The target is a PTS EIIA type-2 domain-containing protein from Enterococcus.

Target sequence: MVKKEIMYQTNFQTKEELFQGVTAFLVDKGFATAEFEAALREREERFPTGLPSEPPAAIPHSDGTYAKEDVIVGILNEQPLEFYQMGTNKSTLLHPRIVFVLLVRDKVTHLDQLQRIIEKAKDHDFLVRLQDASDEGQFTSLIQEEL

Starting antibody Fv (H: heavy, L: light, each numbered sequentially; target residues are unprefixed): VH: EVQLVESGGGLIQPGGSLRLSCAASGLTLSDNEMSWVRQAPGKGLEWVSVIRQSGIINYADSVKGRFTISRDNSKNTLYLQMNSLRAEDTAVYYCARLSQDNDSWGQGTLVTVSS VL: DIQMTQSPSSLSASVGDRVTITCQASQDMFSIFNWYQQKPGKAPKLLIYDETKLQTGVPSRFSGSGSGTDFTFTISSLQPEDIATYYCQQLTISKITFGQGTRLEIK

All structures and binding effects described here come from computation rather than experiment.

## Candidate 1: H:R52Y

H:Arg52, in CDR-H2, packs against Asp112. With H:R52Y, predicted affinity increases, and this becomes the working design. The tyrosine lies against Leu111, Asp112 and Gln115 and hydrogen-bonds to Gln115. Its broad ring probably covers this helical surface better than arginine does.

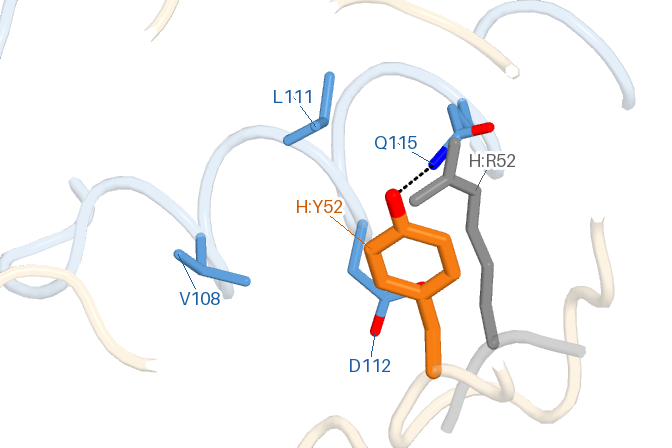
H:R52Y near Leu111, Asp112 and Gln115, with the old side chain gray, the new one orange and target residues blue. The close-ups each come from a single predicted structure, whose polar contacts are dashed; the text counts only contacts that most of the models share.

## Candidate 2: L:D28V + L:I32W

In CDR-L1, L:Asp28 grazes Phe47, while L:Ile32 packs against Lys107 and Val108. The pair comes out far behind in the prediction. No reliable pose emerges. Tryptophan may be too bulky here, although removing the aspartate could also matter.

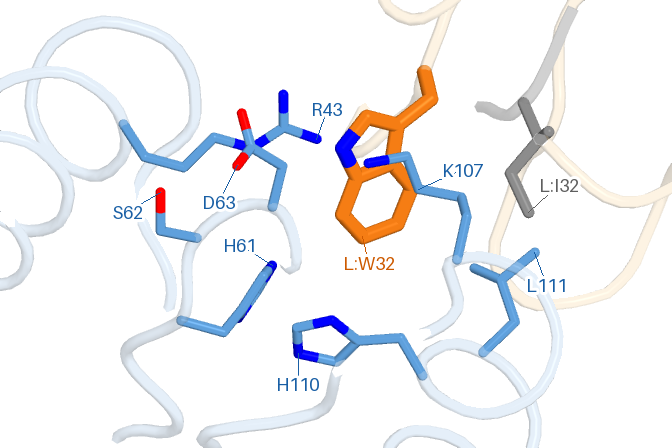
L:I32W near Lys107, His110 and Leu111.

## Candidate 3: H:Y52T + H:L98A

H:Tyr52 spans Leu111, Asp112 and Gln115, and H:Leu98 in CDR-H3 brushes Val108. Shrinking both is strongly disfavored by the calculation. Threonine hydrogen-bonds to Asp112 but gives up the ring's packing and its bond to Gln115, while alanine still brushes Val108. Lost coverage at H:52 is a plausible cause, though the mutations are not separated.

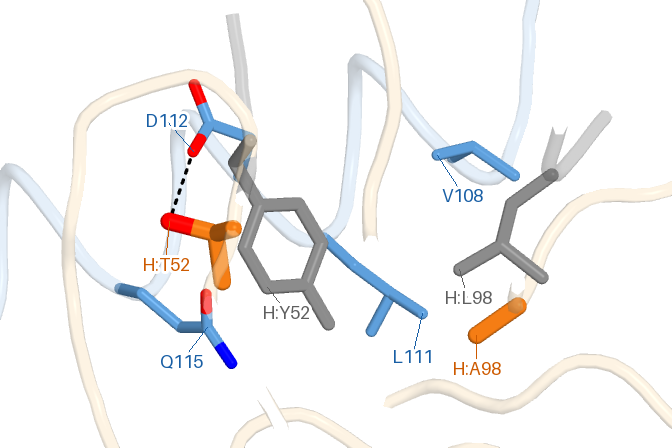
H:Y52T + H:L98A near Val108, Leu111, Asp112 and Gln115.

## Candidate 4: L:F30N + L:Q55A

L:Phe30 rests on His61 and Leu114, whereas L:Gln55 in CDR-L2 has no lasting target contact. Predicted affinity is higher, and both mutations enter the working design. Asparagine hydrogen-bonds to His61 and still packs on Leu114, while L:Ala55 makes no steady contact. H:Asn58 also gains a hydrogen bond to Gln115. A polar partner may suit His61, but this pair alone cannot establish that.

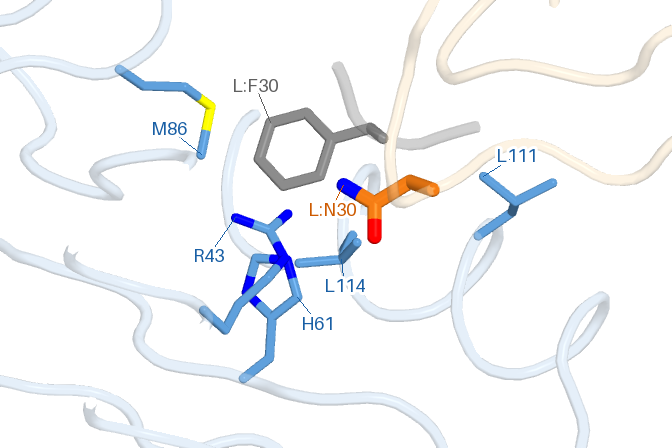
L:F30N near His61 and Leu114.

## Candidate 5: L:T92W + L:I93V

In CDR-L3, L:Thr92 lightly touches Leu111, and L:Ile93 packs against Leu114 and Gln115. Predicted affinity decreases sharply, and the complex cannot be placed with confidence. Crowding by tryptophan or weaker packing by the shorter valine could be responsible.

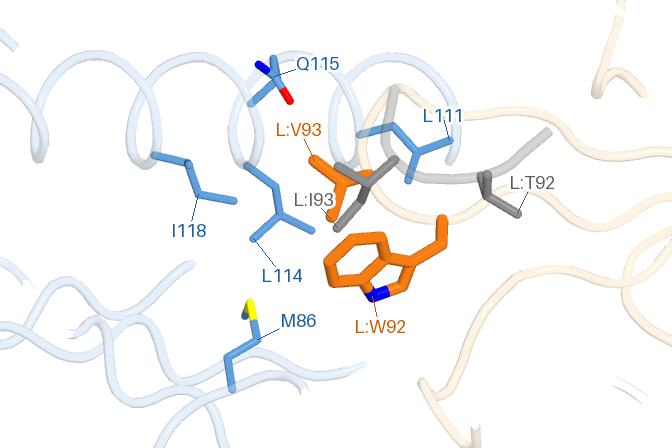
L:T92W + L:I93V near Leu111, Leu114 and Gln115.

## Candidate 6: L:N30F

L:Asn30 bonds to His61 and packs on Leu114. Restoring phenylalanine, with L:Ala55 retained, is predicted to diminish binding. The ring reaches His61, Lys107, His110, Leu111 and Leu114 but cannot form the hydrogen bond. This isolates the preference for asparagine and suggests that a well-placed polar group outweighs broader packing here.

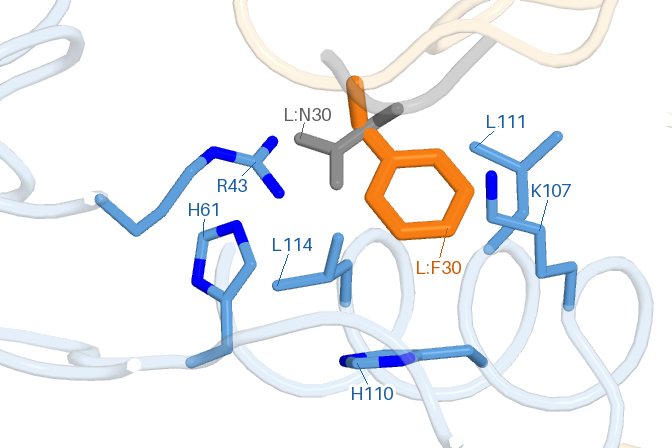
L:N30F near His61, His110, Leu111 and Leu114.

## Candidate 7: L:M29Q + L:N30W

L:Met29 lies against Arg43 and Phe47, next to L:Asn30 and its bond to His61. This candidate comes out behind in the prediction. Glutamine keeps the Phe47 contact and bonds to Arg43 through its backbone; tryptophan packs on Leu111 and Leu114 but loses His61. That loss echoes the phenylalanine result, though glutamine may contribute too.

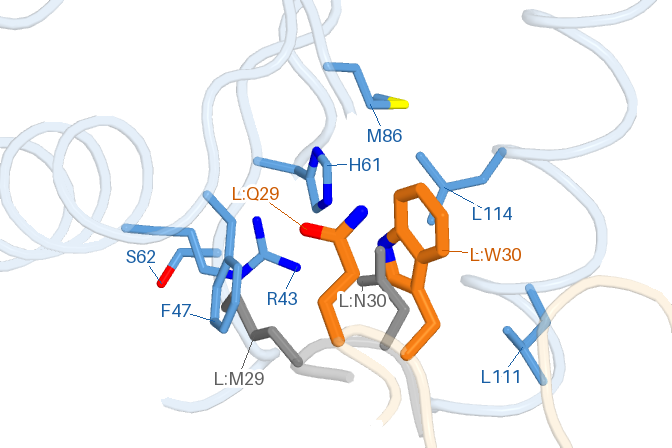
L:M29Q + L:N30W near Arg43, Phe47, His61 and Leu114.

## Candidate 8: L:T92S

L:Thr92 makes only glancing contact with Leu111. With serine, predicted affinity is essentially unchanged, and the working design keeps threonine. Serine touches Leu111 just as lightly, so the methyl group appears to add little.

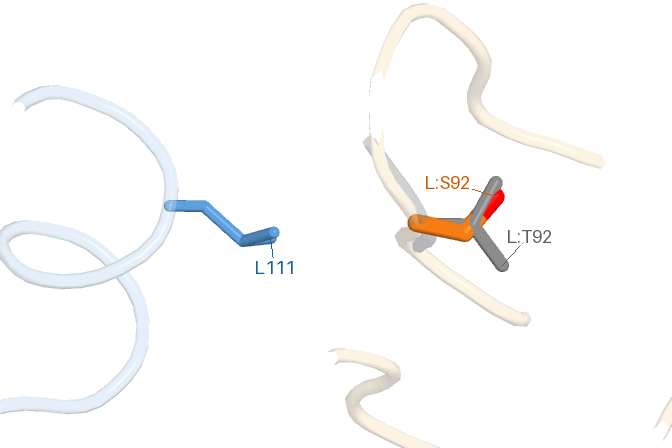
L:T92S beside Leu111.

## Candidate 9: H:Q100D + L:S94T

H:Gln100 in CDR-H3 packs on Val108, and the backbone of L:Ser94 in CDR-L3 hydrogen-bonds to Gln115. Predicted affinity is much lower. Aspartate forms hydrogen bonds with Asp106 and Lys107 but puts its negative charge near that of Asp106. Threonine loses steady target contact, and the backbone bond to Gln115 passes to L:Ile93. Charge repulsion and a shifted loop are both plausible causes.

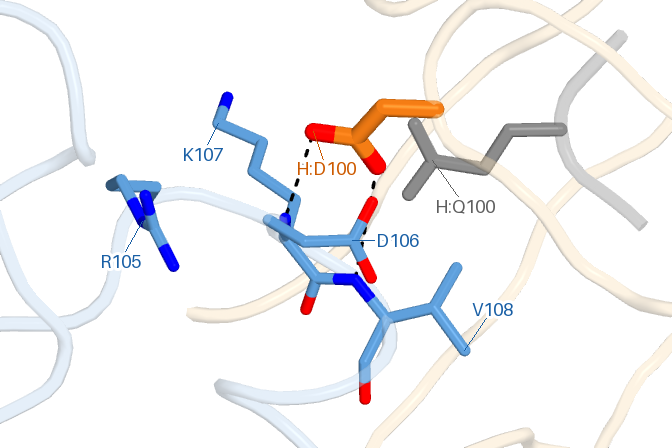
H:Q100D near Asp106, Lys107 and Val108.

## Candidate 10: L:M29I

L:Met29 packs against Arg43 and Phe47. The calculation disfavors isoleucine in its place. The same target residues are touched, so the contacts do not explain the result; branching may fit this loop less well.

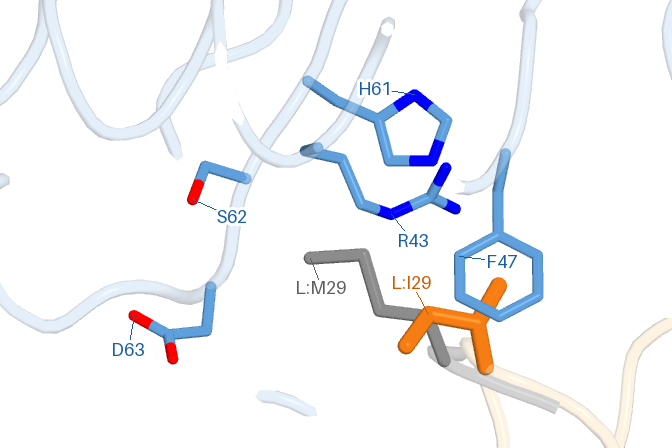
L:M29I near Arg43 and Phe47.

## Candidate 11: L:S94P

L:Ser94 meets Gln115 through a backbone hydrogen bond. Proline is predicted to diminish binding greatly, leaving no dependable pose. It restricts the backbone and removes the amide hydrogen, either of which could disrupt the approach of CDR-L3 to Gln115.

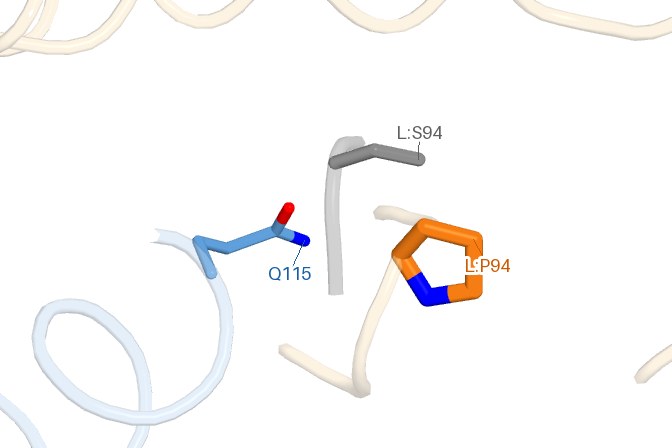
L:S94P beside Gln115.

## Candidate 12: H:N58D + L:L91F

H:Asn58 in CDR-H2 hydrogen-bonds to Gln115, and L:Leu91 in CDR-L3 packs on Leu111. The combination is heavily disfavored by the calculation, and its pose is uncertain. Aspartate lacks the side-chain hydrogen-bond donor of asparagine, while phenylalanine may crowd Leu111; their effects cannot be told apart.

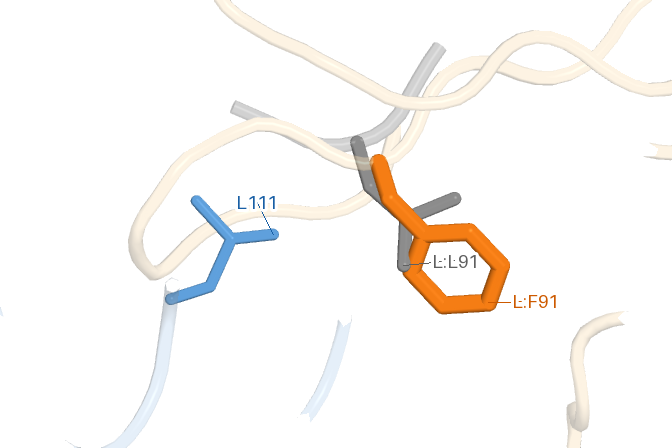
L:L91F beside Leu111, with the variant laid onto the earlier design's pose.

## Candidate 13: H:E33D

H:Glu33, in CDR-H1, packs against Val108. Shortening it to aspartate lowers predicted affinity steeply and yields no trustworthy pose. Since the charge is the same, length probably matters, whether for packing or for positioning the carboxylate.

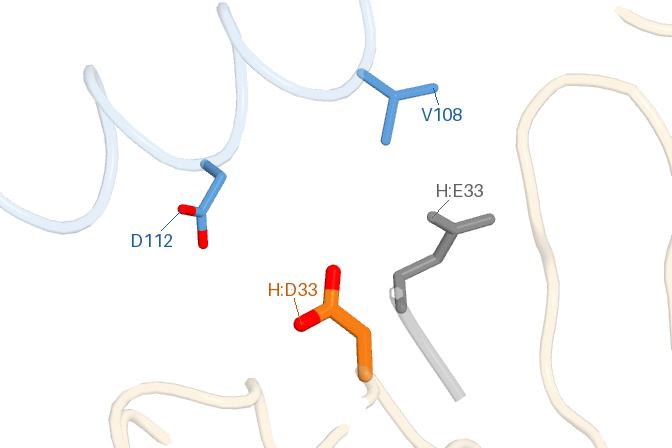
H:E33D near Val108 and Asp112.

## Candidate 14: H:I56L

H:Ile56, in CDR-H2, lies against Gln115 and Arg116. Its isomer leucine comes out far behind in the prediction. Leucine keeps Gln115 but loses Arg116, suggesting that this surface selects for shape as well as hydrophobicity.

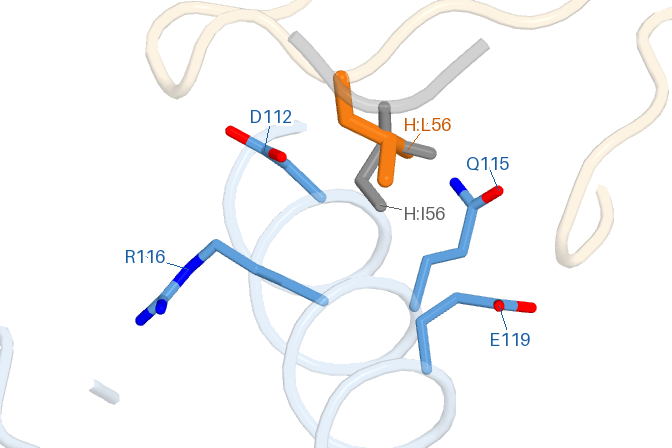
H:I56L near Gln115 and Arg116.

## Candidate 15: H:Q100R + L:M29E

H:Gln100 packs on Val108, and L:Met29 on Arg43 and Phe47. Together the mutations are predicted to boost binding, and both join the working design. Arginine keeps Val108 and forms a salt bridge with Asp106. Glutamate keeps Phe47 and bonds to Arg43 through its backbone. Meanwhile, the salt bridge to Lys107 moves from L:Asp50 to L:Glu51. Charge pairing with Asp106 would fit the earlier aspartate result, but neither mutation is tested alone.

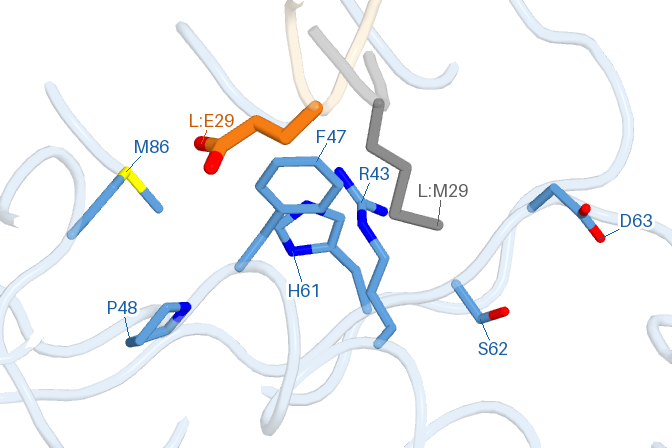
L:M29E near Arg43 and Phe47.

## The final design

Candidate 15 is the best overall, carrying H:R52Y + H:Q100R + L:M29E + L:F30N + L:Q55A. Its modelled interface is confident, and its predicted affinity is far higher than that of the starting design.

Final sequence: VH: EVQLVESGGGLIQPGGSLRLSCAASGLTLSDNEMSWVRQAPGKGLEWVSVIYQSGIINYADSVKGRFTISRDNSKNTLYLQMNSLRAEDTAVYYCARLSRDNDSWGQGTLVTVSS VL: DIQMTQSPSSLSASVGDRVTITCQASQDENSIFNWYQQKPGKAPKLLIYDETKLATGVPSRFSGSGSGTDFTFTISSLQPEDIATYYCQQLTISKITFGQGTRLEIK

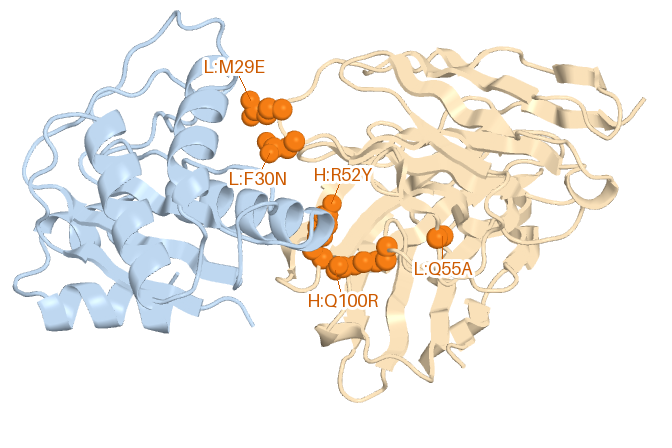
The final complex, with the target pale blue, the binder pale orange and side chains that differ from the start as orange spheres.

## What the predictions favor

The interface centers on the target helix from Lys107 to Glu119. The predictions favor a broad aromatic side chain at H:52 against Asp112, isoleucine at H:56 over Gln115, Arg116 and Glu119, and the full length of H:Glu33 beside Val108. Aliphatic L:Ile32, L:Leu91 and L:Ile93 cover Val108, Leu111 and Leu114, respectively, while H:Ser54 hydrogen-bonds to Asp112, and H:Asn58 and the L:Ser94 backbone to Gln115.

Around this core, the calculation prefers a small polar amide at L:30, which in the final model bonds to both His61 and Arg43. It also favors H:Arg100 by Asp106 together with L:Glu29 by Arg43 and Phe47, with L:Glu51 pairing with Lys107. L:92 accepts serine or threonine.

The changes to avoid are aromatic rings at L:30, proline at L:94, and the seemingly conservative H:E33D, H:I56L and L:M29I. Large rings at L:32, L:91 or L:92 and aspartate at H:58 or H:100 are also suspect, although each is disfavored only alongside a second mutation.